Fitting a nanobody to a DUF4258 domain-containing protein

How do you cover exposed aromatic rings without stranding the polar groups beside them? That is the problem posed by a mostly helical site on a DUF4258 domain-containing protein from Micromonosporaceae, where tryptophan, phenylalanine and isoleucine lie among glutamines, a histidine and a glutamate.

Target sequence: MPYRWLQIAFGVIATRGIEPHEVIQVLSSGHRRIVPAHTPEGIPLRSIWGRTATGRALIVVVRPVEGFDSVIIGARELSATQGEEFEAWENGR

Starting nanobody (VHH): QVQLQESGGGLVQAGGSLRLSCAASGSVVSKSMVTWYRQAPGKQREWVATMLSDGQTYYASSVEGRFTLSRDNAKNTVYLQMNSLKPEDTAVYYCNLFYKNRNYWGQGTQVTVSS

The two are predicted to dock like this:
Amino acid sequence: MPYRWLQIAFGVIATRGIEPHEVIQVLSSGHRRIVPAHTPEGIPLRSIWGRTATGRALIVVVRPVEGFDSVIIGARELSATQGEEFEAWENGR
Amino acid sequence: QVQLQESGGGLVQAGGSLRLSCAASGSVVSKSMVTWYRQAPGKQREWVATMLSDGQTYYASSVEGRFTLSRDNAKNTVYLQMNSLKPEDTAVYYCNLFYKNRNYWGQGTQVTVSS
């Protein structure tokens, strides 16, 4: 399923030094950790933890919509603590 | 192996228009994400616009309404129509094609907008 993008998501990732193709690499990765999240208003989100082709660890945040589609709303790098958590998760498989 | 060639840059007065082309070898544009970036001297590379493989387009706020992406799949080419150009649009413009998990870059084309 192709992902849709919020227009603002491109600006957000640009300010964080993240390229659109890196987001797609994480979303297409076969080794991803899906962490549920919510907006403050209670709207469900998914935080998708994964690696780009160069090994860069990112969190991509998507909002599920009706019909199995998801909308990319942003992305960022894992913090140092989150990076350690992600490595432990990867190695436990 | 995909090769990219940008063209269409040049010198133009403020308010003018240019059309950039990104021509790829092989029949890959319809299956690719194509992104334009720009870089002015001494600045970091800036995202300008992206066309997804399904044809959806997205633009930086600084160019939205002035720049338009299109493609010609038969010519394996993506176009960036740049209207209402401003001096702050002056930069080297780079085309990136993302296909089968690989990035391909052109060498860039210079756009200079004089006041």

All structures and outcomes here are computed, not measured. Numbering runs sequentially along each chain, without an antibody scheme.

At the start, the binder's framework W47 and CDR2 residues T50, L52 and Y58 cover the target's W5 and F10. M33 in CDR1 and F98, N101 and N103 in CDR3 meet the target helix bearing P20, H21, I24 and Q25, while framework Y37 and R45 engage target E19. Every change is made in the binder, and each design is compared with the template, the best design so far.

With T50I+F98Y+N101D, predicted affinity is lower. In the template, T50 touches target F10, F98 lies against target H21, I24 and Q25, and N101 hydrogen-bonds to that glutamine. The design adds bulk, a hydroxyl and a charge together and has no reliable pose, so the cause stays open.

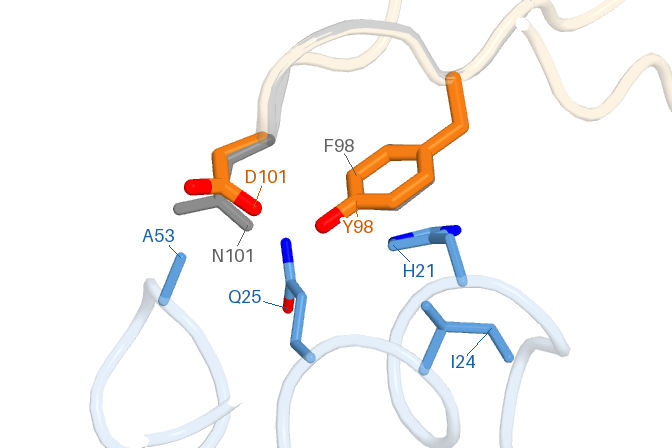
F98Y and N101D laid onto the template's pose near target H21, I24 and Q25, with old side chains gray, new ones orange and target residues blue. Throughout, dashed lines are the polar contacts of just the one model drawn; the text goes by what most predictions agree on, which may be fewer bonds.

F98M is predicted to be damaging. A flexible chain replaces the ring on target H21, I24 and Q25, and the binder's placement becomes uncertain. Keeping this position hydrophobic is apparently not enough.

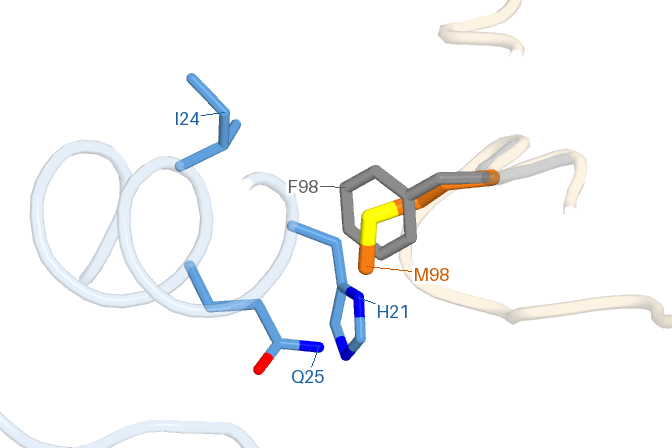
F98M laid onto the template's pose beside target H21, I24 and Q25.

M33V lowers predicted affinity. Methionine reaches from CDR1 to target P20, H21 and I24. The shorter, branched valine probably cannot span that distance, though there is no dependable model to confirm it.

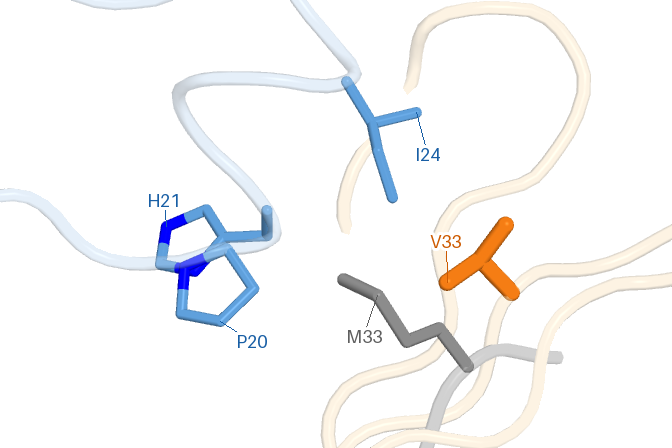
M33V with target P20, H21 and I24.

For Y58D, the prediction is lower affinity. Tyrosine rests on target W5, Q7 and F10 and hydrogen-bonds to the backbone of W5. Aspartate yields no trustworthy pose, plausibly because a small charged group is costly to bury against aromatic rings.

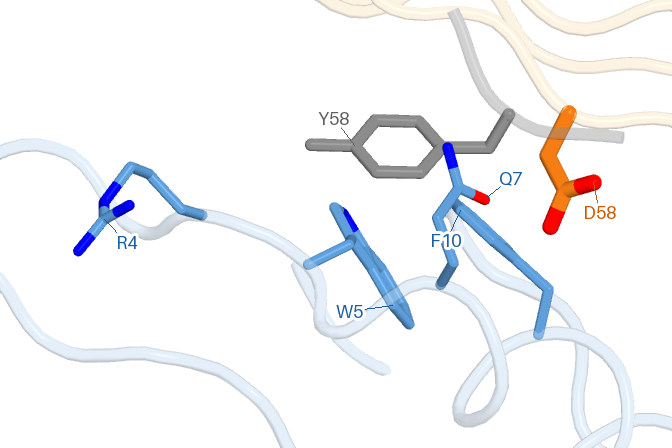
Y58D with target W5, Q7 and F10.

L52M+Y58W is predicted to be damaging. Both original CDR2 residues touch target W5. A longer chain and a larger ring might crowd it, but the complex is too uncertain to tell.

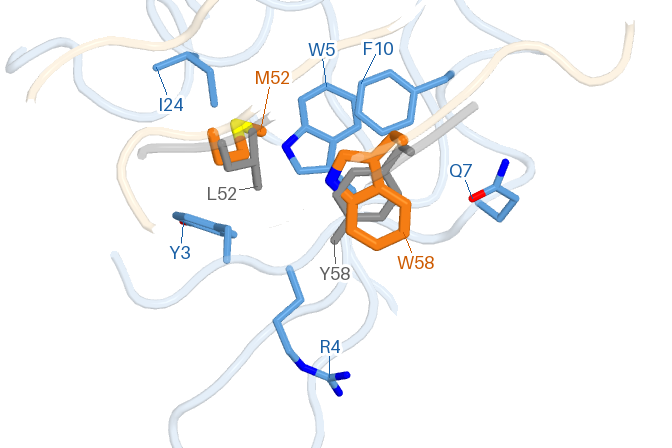
L52M+Y58W around target W5, Q7 and F10.

Y59W+N103P gives much higher predicted affinity and becomes the template. Position 59 in CDR2 keeps its hydrogen bond to target Q7, made through the binder's backbone. P103 gives up asparagine's hydrogen bond to target H21 but still lies against it, and the backbone of binder N101 gains a hydrogen bond to target Q25. Proline may hold CDR3 in a useful shape, although this pair of changes cannot show which deserves the credit.

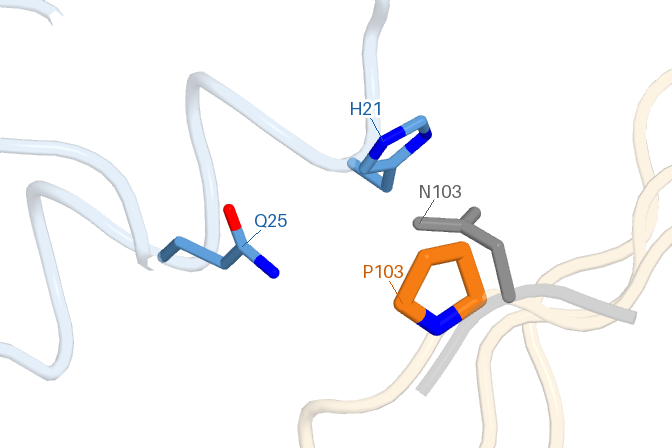
N103P with target H21 and Q25.

Made alone on this template, Y58W sharply lowers predicted affinity. Tyrosine fits against target W5, Q7 and F10, whereas tryptophan leaves the pose unresolved. Its double ring may simply be too large.

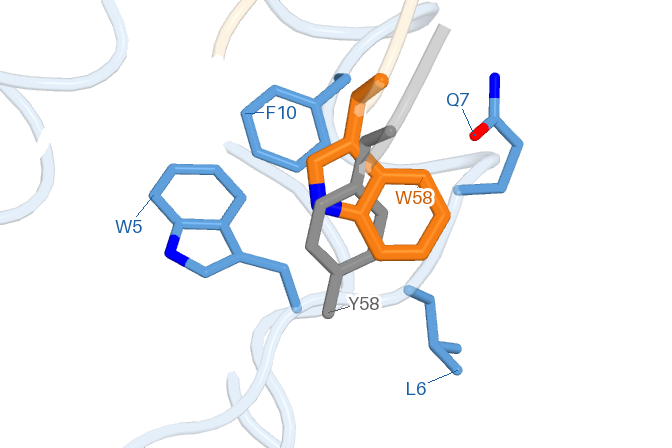
Y58W beside target W5, Q7 and F10.

T35A+N96H+F98Y is predicted to be severely damaging. T35 in CDR1 only grazes target P20, and N96 in CDR3 only grazes target H21, which binder F98 also contacts. Enlarging both CDR3 residues could crowd that histidine, but no credible pose is available to check.

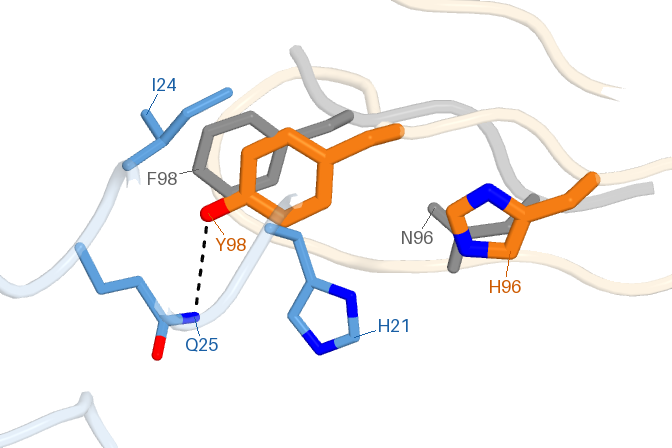
N96H and F98Y near target H21, I24 and Q25.

Y58F is predicted to be advantageous and is carried forward. Phenylalanine preserves the packing against target W5, Q7 and F10. The template's tyrosine no longer shows a steady hydrogen bond to the target, so removing its hydroxyl probably spares the cost of burying an unpaired polar group.

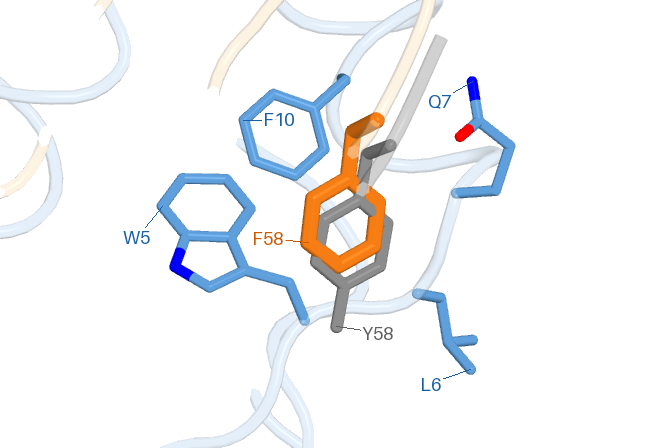
Y58F with target W5, Q7 and F10.

With T35I, predicted affinity is lower. Isoleucine turns a glancing contact with target P20 into real packing, and binder W47 picks up target G11, but binder F98 loses target Q25. Filling one gap may shift the binder at the expense of another contact.

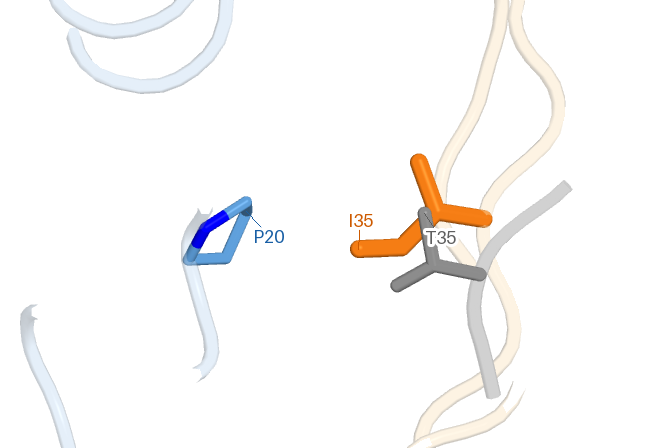
T35I next to target P20.

F58I+N96S+F98Y leads to much lower predicted affinity. It removes the ring from target W5, Q7 and F10 and alters CDR3 beside target H21. The lost ring is a reasonable suspect, but the changes come together and the binder cannot be placed with confidence.

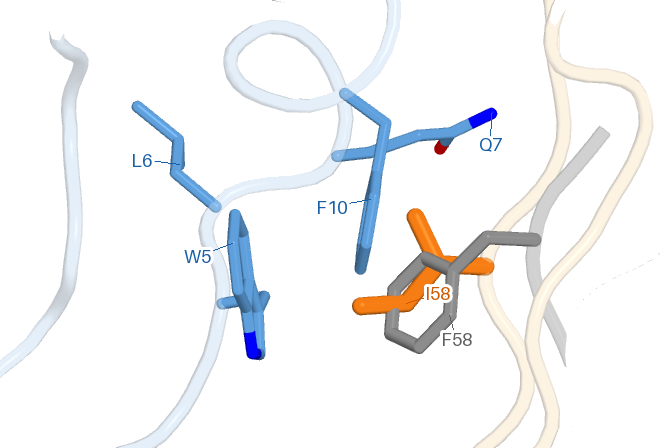
F58I with target W5, Q7 and F10.

F58L on its own is predicted to be highly damaging. Leucine is hydrophobic too, yet no convincing pose remains. The patch formed by target W5, Q7 and F10 seems to need a flat aromatic face.

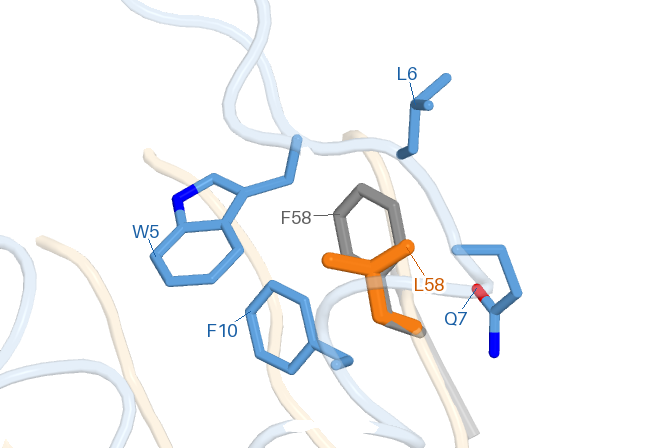
F58L with target W5, Q7 and F10.

After P103M, predicted affinity is far lower. Methionine still contacts target H21, but the backbone hydrogen bond from binder N101 to target Q25 disappears. This single change supports the idea that proline works by shaping the loop.

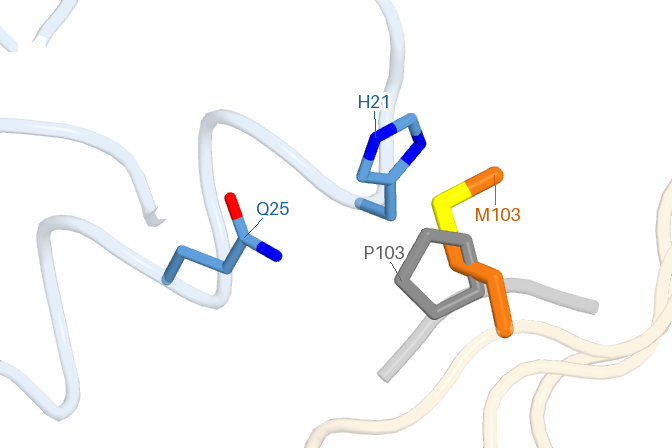
P103M beside target H21 and Q25.

T57Q+W59Y is predicted to be damaging. Neither residue at CDR2 position 57 makes a lasting target contact, and position 59 keeps its backbone bond to target Q7. Farther away, binder Y37 loses its hydrogen bond to target E19 as binder W105 comes to rest on that glutamate. The local contacts do not explain the result.

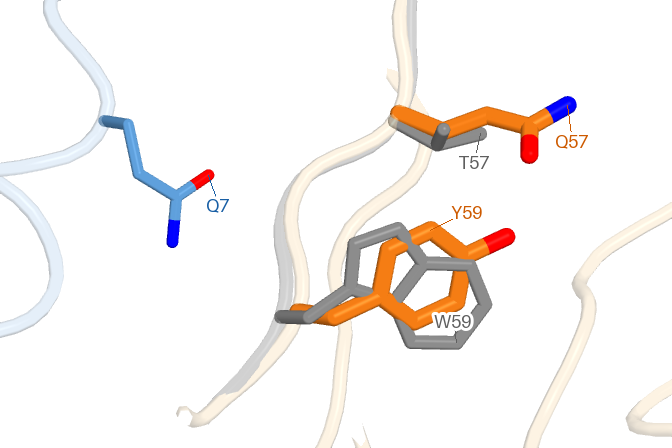
T57Q+W59Y near target Q7.

For T57K+F58Y+P103H, predicted affinity is much lower. The design adds a charge at a position with no regular contact, restores the hydroxyl near target W5 and F10, and removes the proline at target H21. Its pose is uncertain, but the loss agrees with the earlier single changes at 58 and 103.

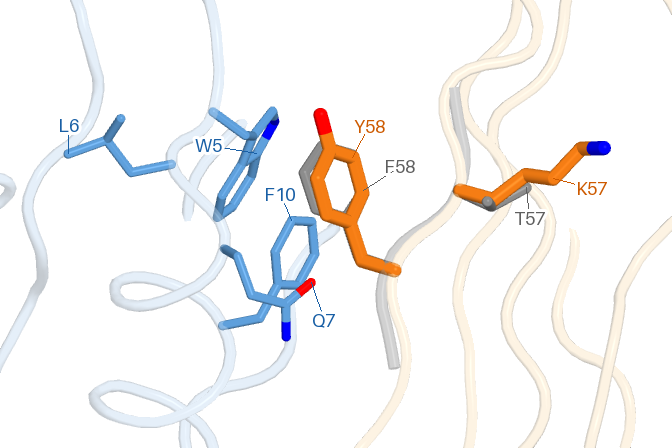
T57K and F58Y laid onto the template's pose near target W5, Q7 and F10.

T50L+F58S is predicted to be strongly damaging. Both template residues touch target F10, and the new pair gives no settled pose. A larger side chain at 50 presumably cannot make up for shrinking the ring at 58 to serine.

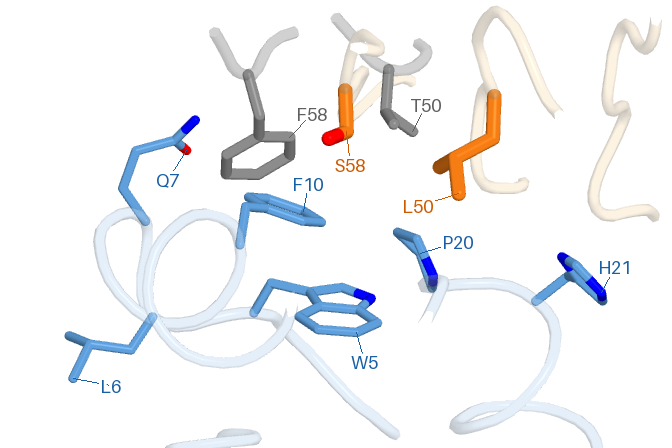
T50L+F58S with target W5, Q7, F10 and P20.

T35I+T57Q+F98S has higher predicted affinity and becomes the template. I35 packs against target P20, Q57 brushes target Q7, and S98 trades phenylalanine's broad contact with the helix for a faint touch on target H21. Elsewhere, binder M33 exchanges target H21 for W5, binder Y37 lets go of target E19, and binder Q44 settles on target T15 and hydrogen-bonds to its backbone. Since T35I alone is predicted to be damaging, context matters. Perhaps the small serine lets the binder shift to accommodate isoleucine, but no design isolates that effect.

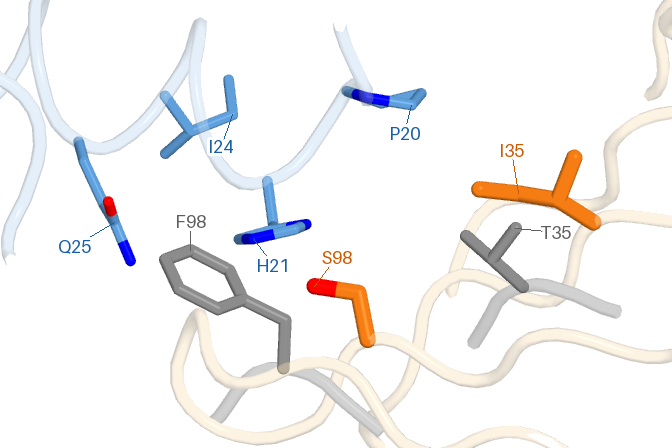
T35I and F98S with target P20, H21, I24 and Q25.

With F58D, predicted affinity is far lower. A carboxylate replaces the ring on target W5, Q7 and F10, and no reliable complex emerges. Even the rearranged interface appears to depend on that ring.

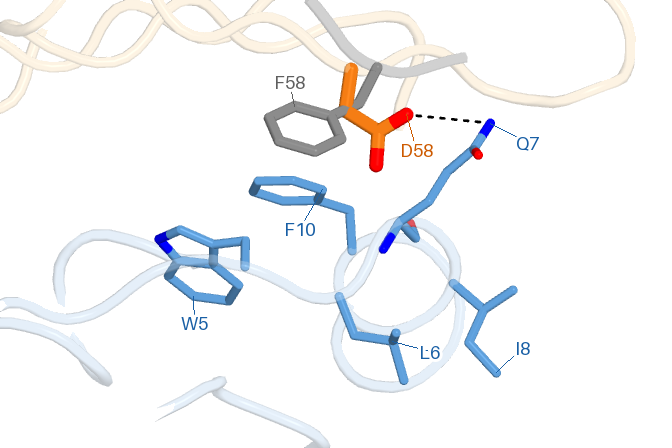
F58D with target W5, Q7 and F10.

The best design overall is T35I+T57Q+Y58F+Y59W+F98S+N103P, with a confidently modelled interface and much higher predicted affinity than the starting nanobody.

Final sequence: QVQLQESGGGLVQAGGSLRLSCAASGSVVSKSMVIWYRQAPGKQREWVATMLSDGQQFWASSVEGRFTLSRDNAKNTVYLQMNSLKPEDTAVYYCNLSYKNRPYWGQGTQVTVSS

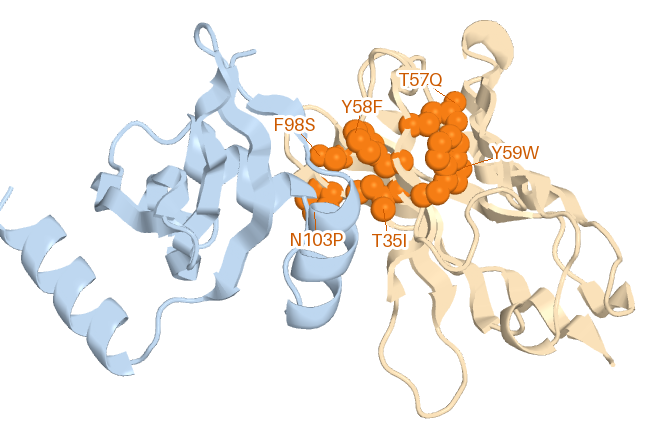
The whole final complex, with the target pale blue, the binder pale orange and side chains that differ from the start as orange spheres.

Against this target, the predictions favor phenylalanine at binder position 58, facing target W5, Q7 and F10, with binder W47, T50 and L52 completing the cover. They favor a long hydrophobic methionine at 33, reaching target W5 and P20, and proline at 103 against target H21, alongside the backbone bond from binder N101 to target Q25. Binder W59 bonds to target Q7 through its backbone, and framework Q44 and W105 meet target T15 and E19. Tryptophan at 59 is supported only in combination, and I35, Q57 and the small S98 are favored as a set.

The predictions argue against charged, small, aliphatic or oversized residues at 58, valine at 33, methionine at 98 or 103, and isoleucine at 35 introduced alone. Tyrosine at 98 appears only in designs with lower predicted affinity, though always alongside other changes.